The surface we are looking at is a stretch of β-strands with helices alongside, where aromatic and aliphatic side chains lie among lysines and arginines. It belongs to our target, an RNA-binding protein from Candidatus Cloacimonadota, possibly a single domain of it.

The target sequence: MKRVGKILEKVIKDLGIYKRFNEQKSLLYWNESVGDRISGKTKPLYAKNGKLIVEVENNVWMNELSFLKPEIIKKINQKIGSNAIDDILFFLKRG

The starting binder, a 121-residue nanobody: QVQLQESGGGLVQPGGSLRLSCAASGRLSSDYDMSWFRQAPGKEREFVAVARSGGDGTFYADSVQGRFTVSRDDAKNTVYLQMNSLKPEDTAVYYCAIFEFGSSGYAYAYWGQGTQVTVSA

Folding the sequences together gives this model.
């Protein structure tokens, strides 16, 4: 029981590290995935639990990006090489 | 509208500790994350730590994992960052941020003014 429990804990830890590593790659690939025009109006902040958090300059970009979200997710995951991101949460920059 | 007030920054020796606080005032939904970011001179602002509402736990940047602890006091709408084993590369302006999730499909990010942390011999 102890040996099985320790092996399982190691496997879970390694999978968690791999998942976290791939999630963080989404920040690196944001600009490339959305192009220069959009990257200049957005700022990827962090990724957690399959969610990429992105700050958006104003409402106009927020609406446009919300419609493009599925395509952006596909591009990011293609560059990562896995389905690391399942959603993007857009937050409007305040002030 | 939400206002954030950071405190607790200062000058500290390498290996030392500091505790940052950030109090939020104003109307907030029940679904928001409280977080810390930092920005060193000439660098982009980077994520440090986040504490989720509802006890979903904490998440840290790799560079601070094991040295920093984020916690929150929901009764005071305050987030804390306990910084231990500080290094010169931790020198930065530390910003408090709240990510408030709305029911209408939009979410808002609120930022504080920042507090300077300097780690120098």
């Amino acid at each position: 029981m102890k040996r099985v429990g320790k092996i399982l804990e190691k496997v879970i830890k390694d999978l968690g590290i791999y998942k976290r590593f791939n999630e963080q790659k989404s920040l690196l690939y944001w600009n490339e995935s959305v192009g220069d025009r959009i990257s200049g109006k957005t700022k990827p902040l962090y990724a957690k639990n399959g969610k990429l958090i992105v700050e958006v300059e104003n409402n106009v970009w927020m609406n446009e990006l919300s419609f493009l979200k599925p395509e952006i997710i596909k591009k990011i995951n293609q560059k990562i090489g896995s389905n690391a991101i399942d959603d993007i949460l857009f937050f409007l920059k305040r002030g | 509208q939400v206002q954030l007030q950071e405190s607790g920054g200062g000058l500290v020796q390498p290996g030392g500790s500091l505790r940052l606080s950030c109090a939020a005032s104003g109307r907030l939904s029940s679904d928001y994350d409280m977080s810390w970011f930092r920005q060193a001179p000439g660098k982009e602002r980077e994520f440090v730590a986040v504490a989720r509402s509802g006890g979903d736990g904490t998440f840290y940047a790799d560079s601070v994992q094991g040295r920093f602890t984020v916690s929150r006091d929901d009764a005071k709408n305050t987030v804390y960052l306990q910084m231990n084993s500080l290094k010169p590369e931790d020198t930065a302006v530390y910003y408090c941020a709240i990510f408030e999730f709305g029911s209408s499909g939009y979410a808002y990010a609120y930022w504080g003014q920042g507090t300077q942390v300097t780690v120098s011999a």

All structures and outcomes here were computed, and no experiment has confirmed them. Numbering runs sequentially along each chain and follows no antibody scheme. Each trial mutated the best design up to that point, which I will call the working design, and was compared with it.

## Trial 1

We began with p.Phe59Ile/p.Phe99Tyr, in the binder's CDR2 and CDR3 loops, which ranked lower than the start. One mutation removed an aromatic ring and the other added a hydroxyl. Neither design could be placed reliably on the target, so contacts offered no explanation. The start remained the working design.

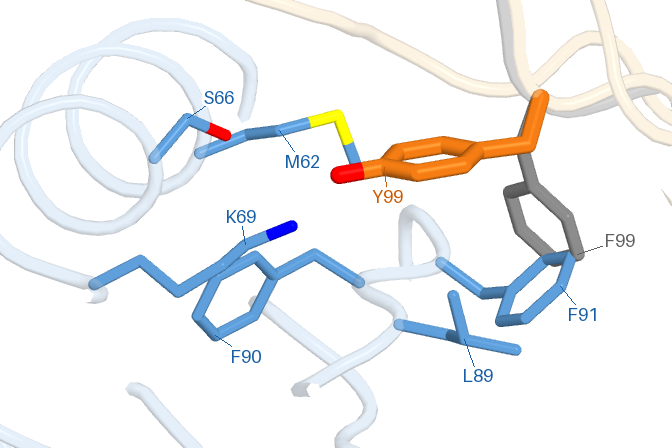
Binder p.Phe99Tyr, with the old binder laid onto the new pose, showing the old side chain in gray, the new in orange and target residues including Leu89, Phe90 and Phe91 in blue. Dashes in these pictures mark polar contacts in a single prediction; only those that persist from model to model count as bonds in the text.

## Trial 2

The CDR3 mutation p.Ala109Lys also ranked lower and was dropped. A long, positive side chain replaced a methyl group, but the binder's placement stayed too uncertain to suggest a cause.

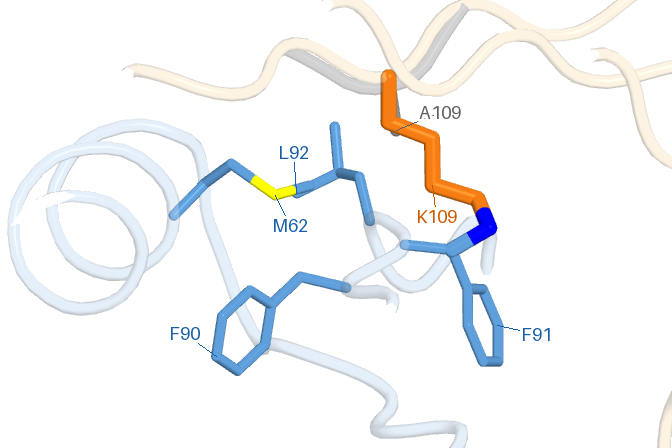
Binder p.Ala109Lys near target Phe90, Phe91 and Leu92, with the old binder laid onto the new pose.

## Trial 3

With p.Ala107Gly, in CDR3, the binder ranked far higher and became the working design. It now had a well-defined pose, in which Gly107 made backbone-to-backbone hydrogen bonds with target Phe90 and Leu92, much as neighbouring strands pair in a sheet. Glycine lacks a side chain and allows backbone angles that alanine disfavors. Either property may have let the loop settle against the target strand.

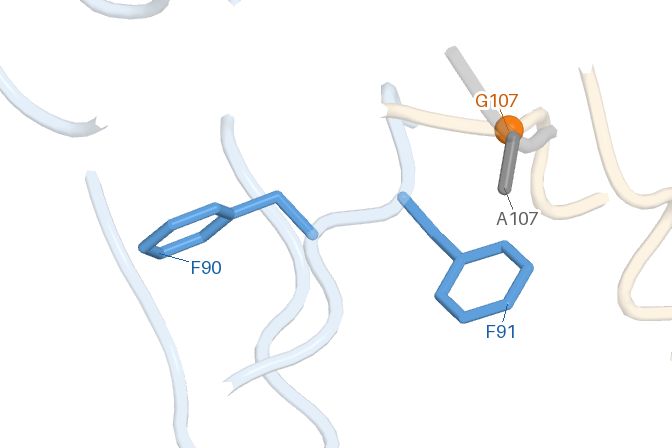
Binder p.Ala107Gly beside target Phe90 and Phe91.

## Trial 4

In CDR2, p.Arg52Trp ranked far lower and was discarded. Binder Arg52 had sat near target Lys48, an awkward meeting of positive charges. Tryptophan removed that repulsion, yet the pose became unreliable, perhaps because its rigid double ring did not fit.

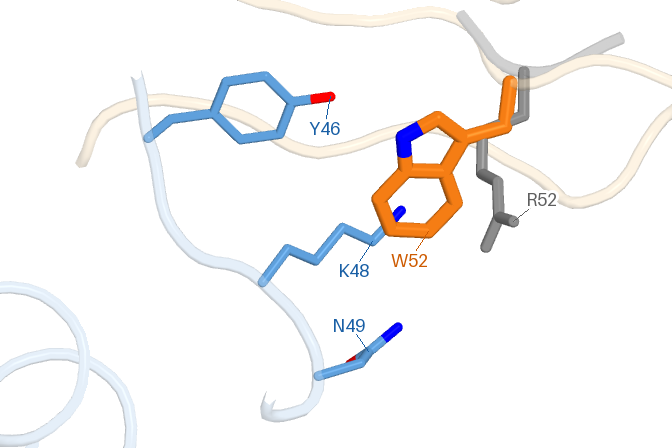
Binder p.Arg52Trp laid onto the earlier pose, near target Tyr46, Lys48 and Asn49.

## Trial 5

Next came p.Val50Phe, also in CDR2, which ranked far lower and was not kept. Binder Val50 had only grazed target Tyr46, and with phenylalanine no dependable placement emerged. The ring probably crowded the interface: a light contact need not mean there is room to fill.

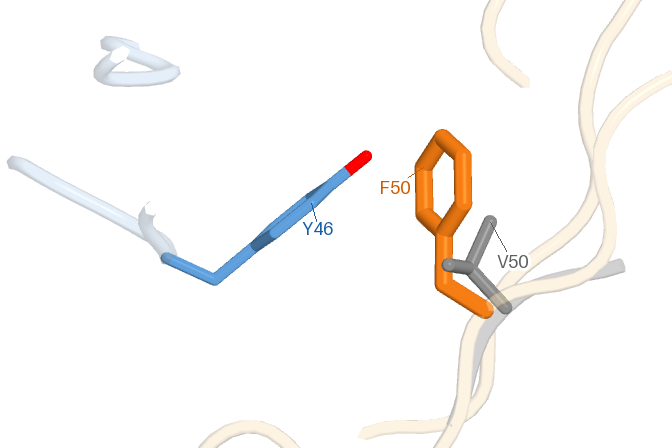
Binder p.Val50Phe laid onto the earlier pose, beside target Tyr46.

## Trial 6

The pair p.Arg52Gln/p.Phe99Met, in CDR2 and CDR3, ranked higher and joined Gly107 in the working design. Where arginine had brought a like charge to target Lys48, neutral Gln52 lay against it and formed a hydrogen bond. Binder Met99 kept phenylalanine's contacts with target Leu45 and Phe91 but gave up Tyr46.

Elsewhere, binder Trp111 gained contact with target Leu45, while binder Phe59 left target Tyr46. Trading repulsion for a hydrogen bond plausibly helped, but neither mutation was tested alone, so the credit belonged to the pair.

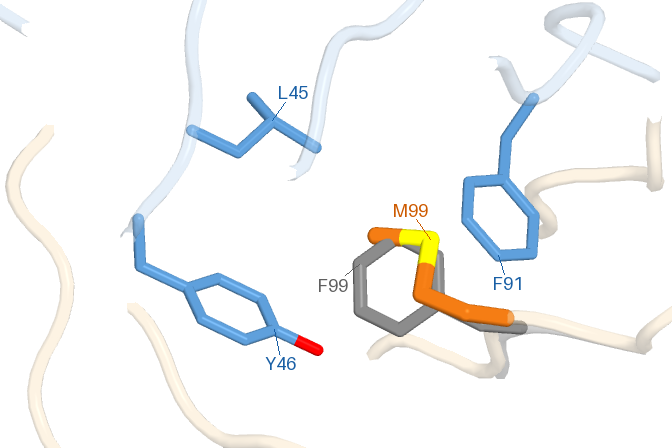
Binder p.Phe99Met among target Leu45, Tyr46 and Phe91.

## Trial 7

Back in CDR3, p.Ala109Leu ranked about level, and alanine stayed. Leucine preserved the backbone hydrogen bonds to target Leu92 and Arg94 and added contact with Glu55. Meanwhile, binder Gln52 lost its packing against target Lys48, and binder Met99 exchanged target Leu45 for Tyr46. There seemed to be room for a larger side chain, without net benefit.

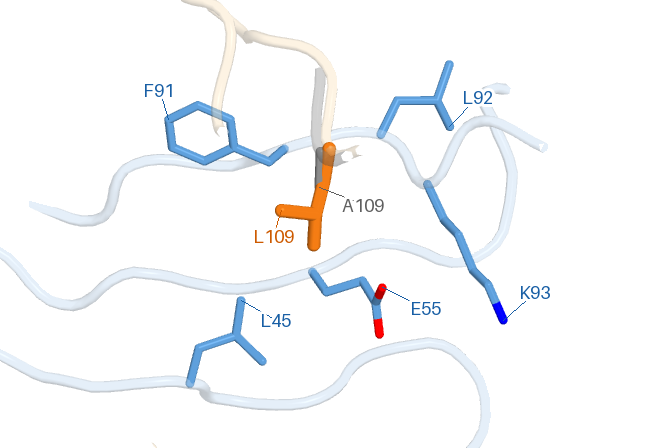
Binder p.Ala109Leu near target Leu45, Glu55 and Leu92.

## Trial 8

The CDR3 combination p.Gly107Ala/p.Ala109Gln ranked far lower and was set aside. Both positions had been hydrogen-bonded to the target backbone, and the variant had no trustworthy pose. Given trial 3, restoring alanine at 107 may have been enough to cause this, leaving glutamine's own effect unknown.

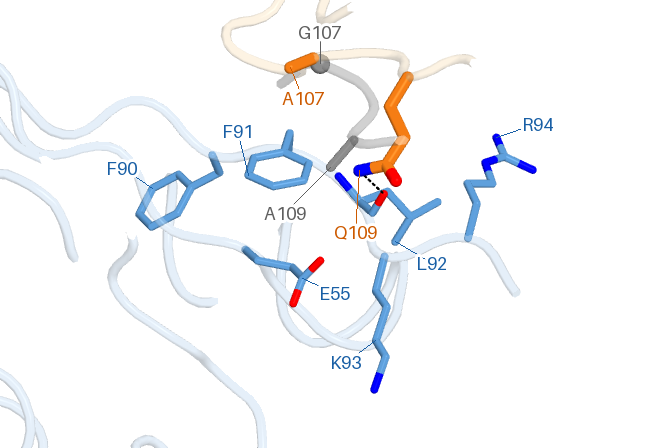
Binder p.Gly107Ala/p.Ala109Gln with target Glu55 and Phe90 through Arg94.

## Trial 9

Another CDR3 pair, p.Gly107Ala/p.Tyr108Arg, ranked far lower, leaving the working design unchanged. Binder Gly107 had paired with the target strand while Tyr108 rested against target Leu92 and Arg94. Afterwards, the binder's position was unresolved. Losing glycine was again a suspect, as was bringing a positive charge toward Arg94, and this trial could not separate them.

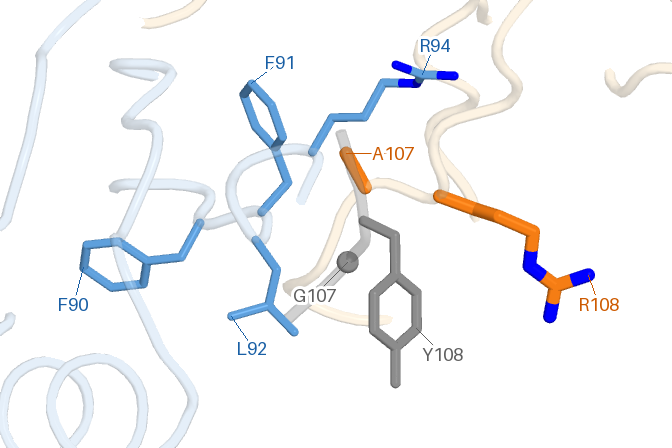
Binder p.Gly107Ala/p.Tyr108Arg with target Phe90, Phe91, Leu92 and Arg94.

## Trial 10

Tried on the current working design, p.Ala109Lys in CDR3 ranked lower and was dropped. Alanine's backbone bonds to target Leu92 and Arg94 vanished, and lysine found no lasting partner.

The pose shifted. Binder Asp31 formed a salt bridge with target Lys48 and binder Asp33 engaged target Tyr46, but binder Phe37, Gln52 and Phe59 each lost an interaction with one of those two residues. Since leucine had been tolerated, charge seemed a likelier cause than bulk.

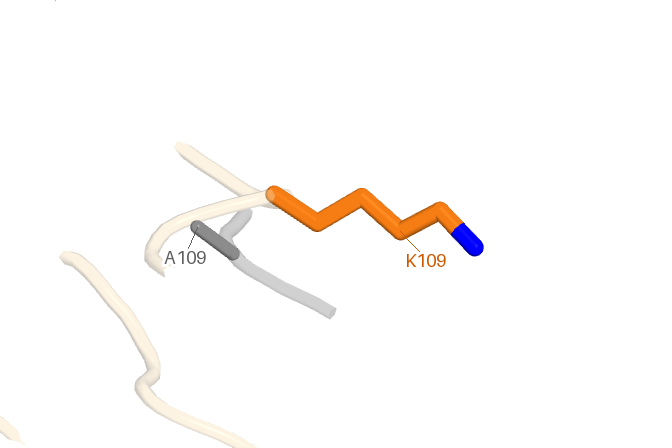
Binder p.Ala109Lys, with the old binder laid onto the new pose and no target residue close enough to draw.

## Trial 11

At the neighbouring CDR3 position, p.Tyr108Lys ranked far lower, so tyrosine stayed. Its ring had covered target Leu92 and Arg94, whereas lysine merely brushed Phe91. The binder moved, picking up contacts with target Gln24, Lys43 and Tyr46 while losing the same Phe37, Gln52 and Phe59 interactions as in trial 10. A flexible, positive chain was probably a poor substitute for a flat ring beside an arginine.

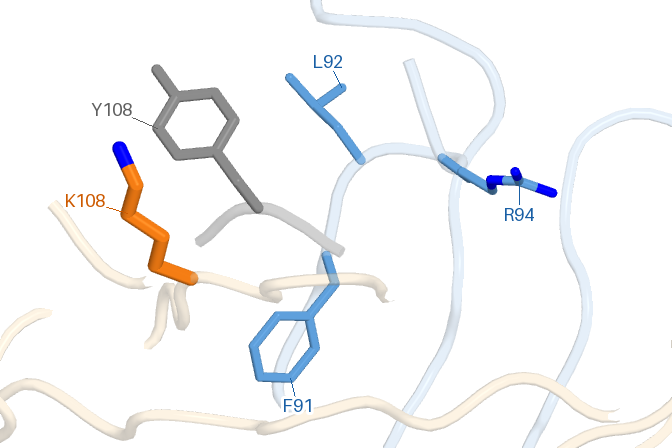
Binder p.Tyr108Lys near target Phe91, Leu92 and Arg94.

## Trial 12

A charge reversal in CDR3, p.Glu100Arg, ranked far lower and was rejected. Binder Glu100 had only skimmed target Phe91, and arginine made no consistent contact. Nearby, binder Tyr106 lost its packing against target Phe90 and Leu92 and hydrogen-bonded to Asn63 instead, while binder Met99 and Phe101 gained contacts.

Direct contacts at position 100 explained little. The glutamate may have supported the loop's shape or complemented the target's positive charge from a distance.

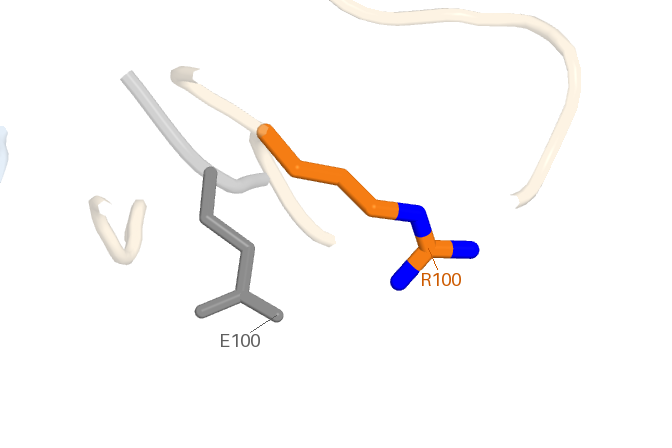
Binder p.Glu100Arg, with no target residue near enough to draw.

## Trial 13

On its own, the CDR3 mutation p.Tyr108Arg ranked far lower and was not carried forward. Arginine still lay against target Arg94, now with like charges close together, and tyrosine's contact with target Leu92 was gone. Both positive replacements had thus fared badly even with Gly107 present, although the cost of charge could not be separated from that of losing the ring.

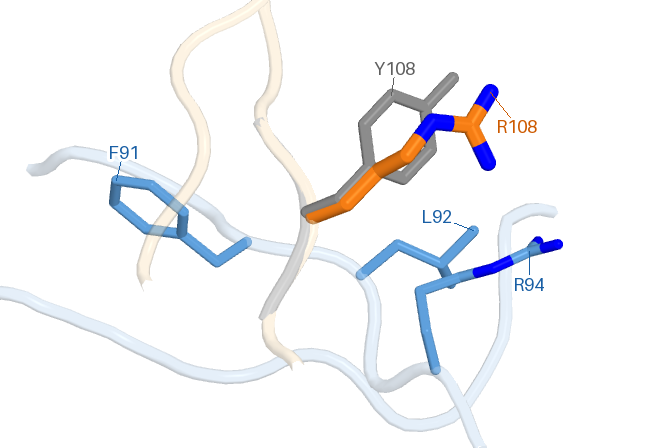
Binder p.Tyr108Arg beside target Phe91, Leu92 and Arg94.

## Trial 14

In CDR1, p.Asp33Glu ranked higher and entered the working design. Aspartate had already formed a salt bridge with target Lys48. Glutamate kept it and added a hydrogen bond to target Tyr46. One extra methylene apparently gave the same charge enough reach to serve two partners.

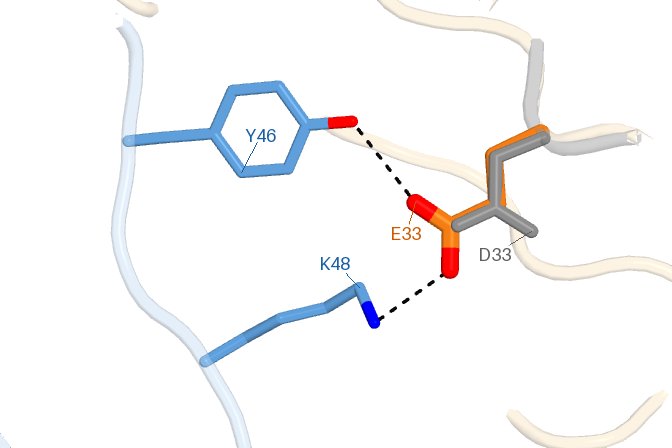
Binder p.Asp33Glu with target Tyr46 and Lys48.

## Trial 15

With p.Phe59Trp, in CDR2, the ranking was essentially unchanged, and phenylalanine was retained. It had contacted target Arg20 and Lys48, while tryptophan kept only Lys48. Binder Gln52 also lost its hydrogen bond to that lysine. The larger ring seemed tolerable, though the contacts did not explain why these losses cost so little.

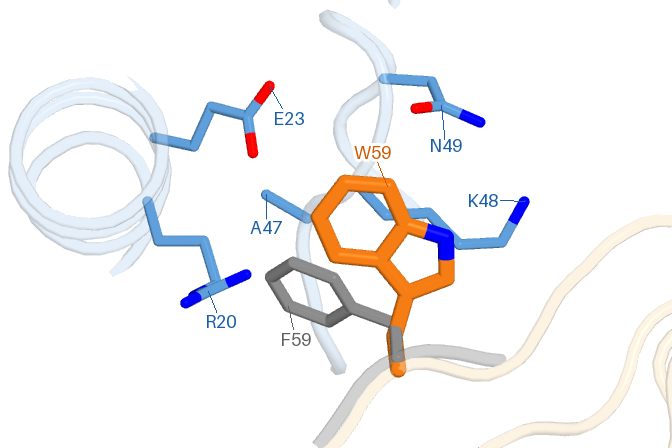
Binder p.Phe59Trp near target Arg20, Glu23 and Lys48.

## Trial 16

On the design carrying Glu33, p.Ala109Lys in CDR3 ranked far lower and was discarded. Where alanine had paired with the backbone of target Leu92 and Arg94, the variant could not be positioned with confidence. Lysine had now ranked lower in three backgrounds, possibly through repulsion from target Lys93 and Arg94.

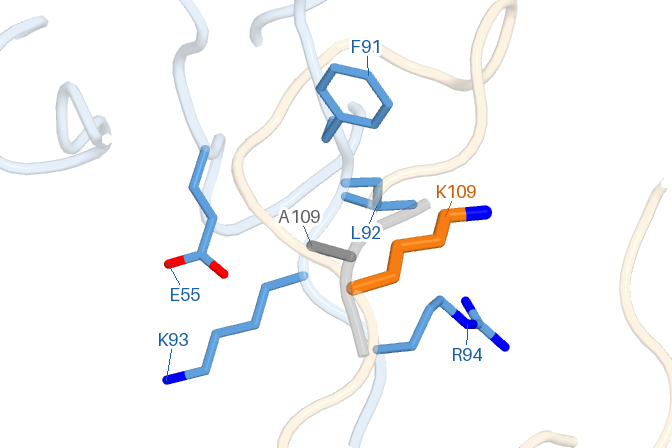
Binder p.Ala109Lys laid onto the earlier pose, near target Glu55, Lys93 and Arg94.

## What this target wants

The best design overall carried p.Asp33Glu/p.Arg52Gln/p.Phe99Met/p.Ala107Gly. It ranked far higher than the start, and its interface was predicted with confidence.

Its sequence: QVQLQESGGGLVQPGGSLRLSCAASGRLSSDYEMSWFRQAPGKEREFVAVAQSGGDGTFYADSVQGRFTVSRDDAKNTVYLQMNSLKPEDTAVYYCAIMEFGSSGYGYAYWGQGTQVTVSA

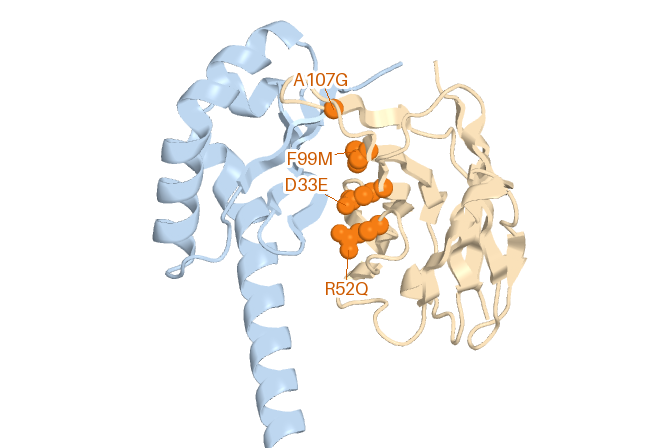
The final complex, with the target pale blue, the binder pale orange and side chains that differ from the start as orange spheres.

Above all, the predictions favored a CDR3 that paired its backbone with target Phe90, Leu92 and Arg94. That called for glycine at binder position 107 and an uncharged residue, alanine or leucine, at 109. Aromatic side chains surrounded this pairing: binder Tyr106 against target Met62, Phe90 and Leu92, binder Tyr108 against target Leu92 and Arg94, and binder Tyr110 against that same arginine.

Around target Tyr46 and Lys48, the predictions favored a long acidic side chain at binder position 33 and compact valine at 50. They also favored neutral, hydrogen-bonding glutamine at 52 together with methionine at 99, which in the final model touched target Leu45, Tyr46 and Phe91. Either phenylalanine or tryptophan served at binder position 59. Binder Phe37, Phe47, Phe101 and Trp111 completed the hydrophobic cover, and binder Asp62 formed a salt bridge with target Arg20, though none of these was varied.

The changes to avoid, by these predictions, were alanine at binder position 107, bulky rings at 50 or 52, and positive charges at 100, 108 or 109.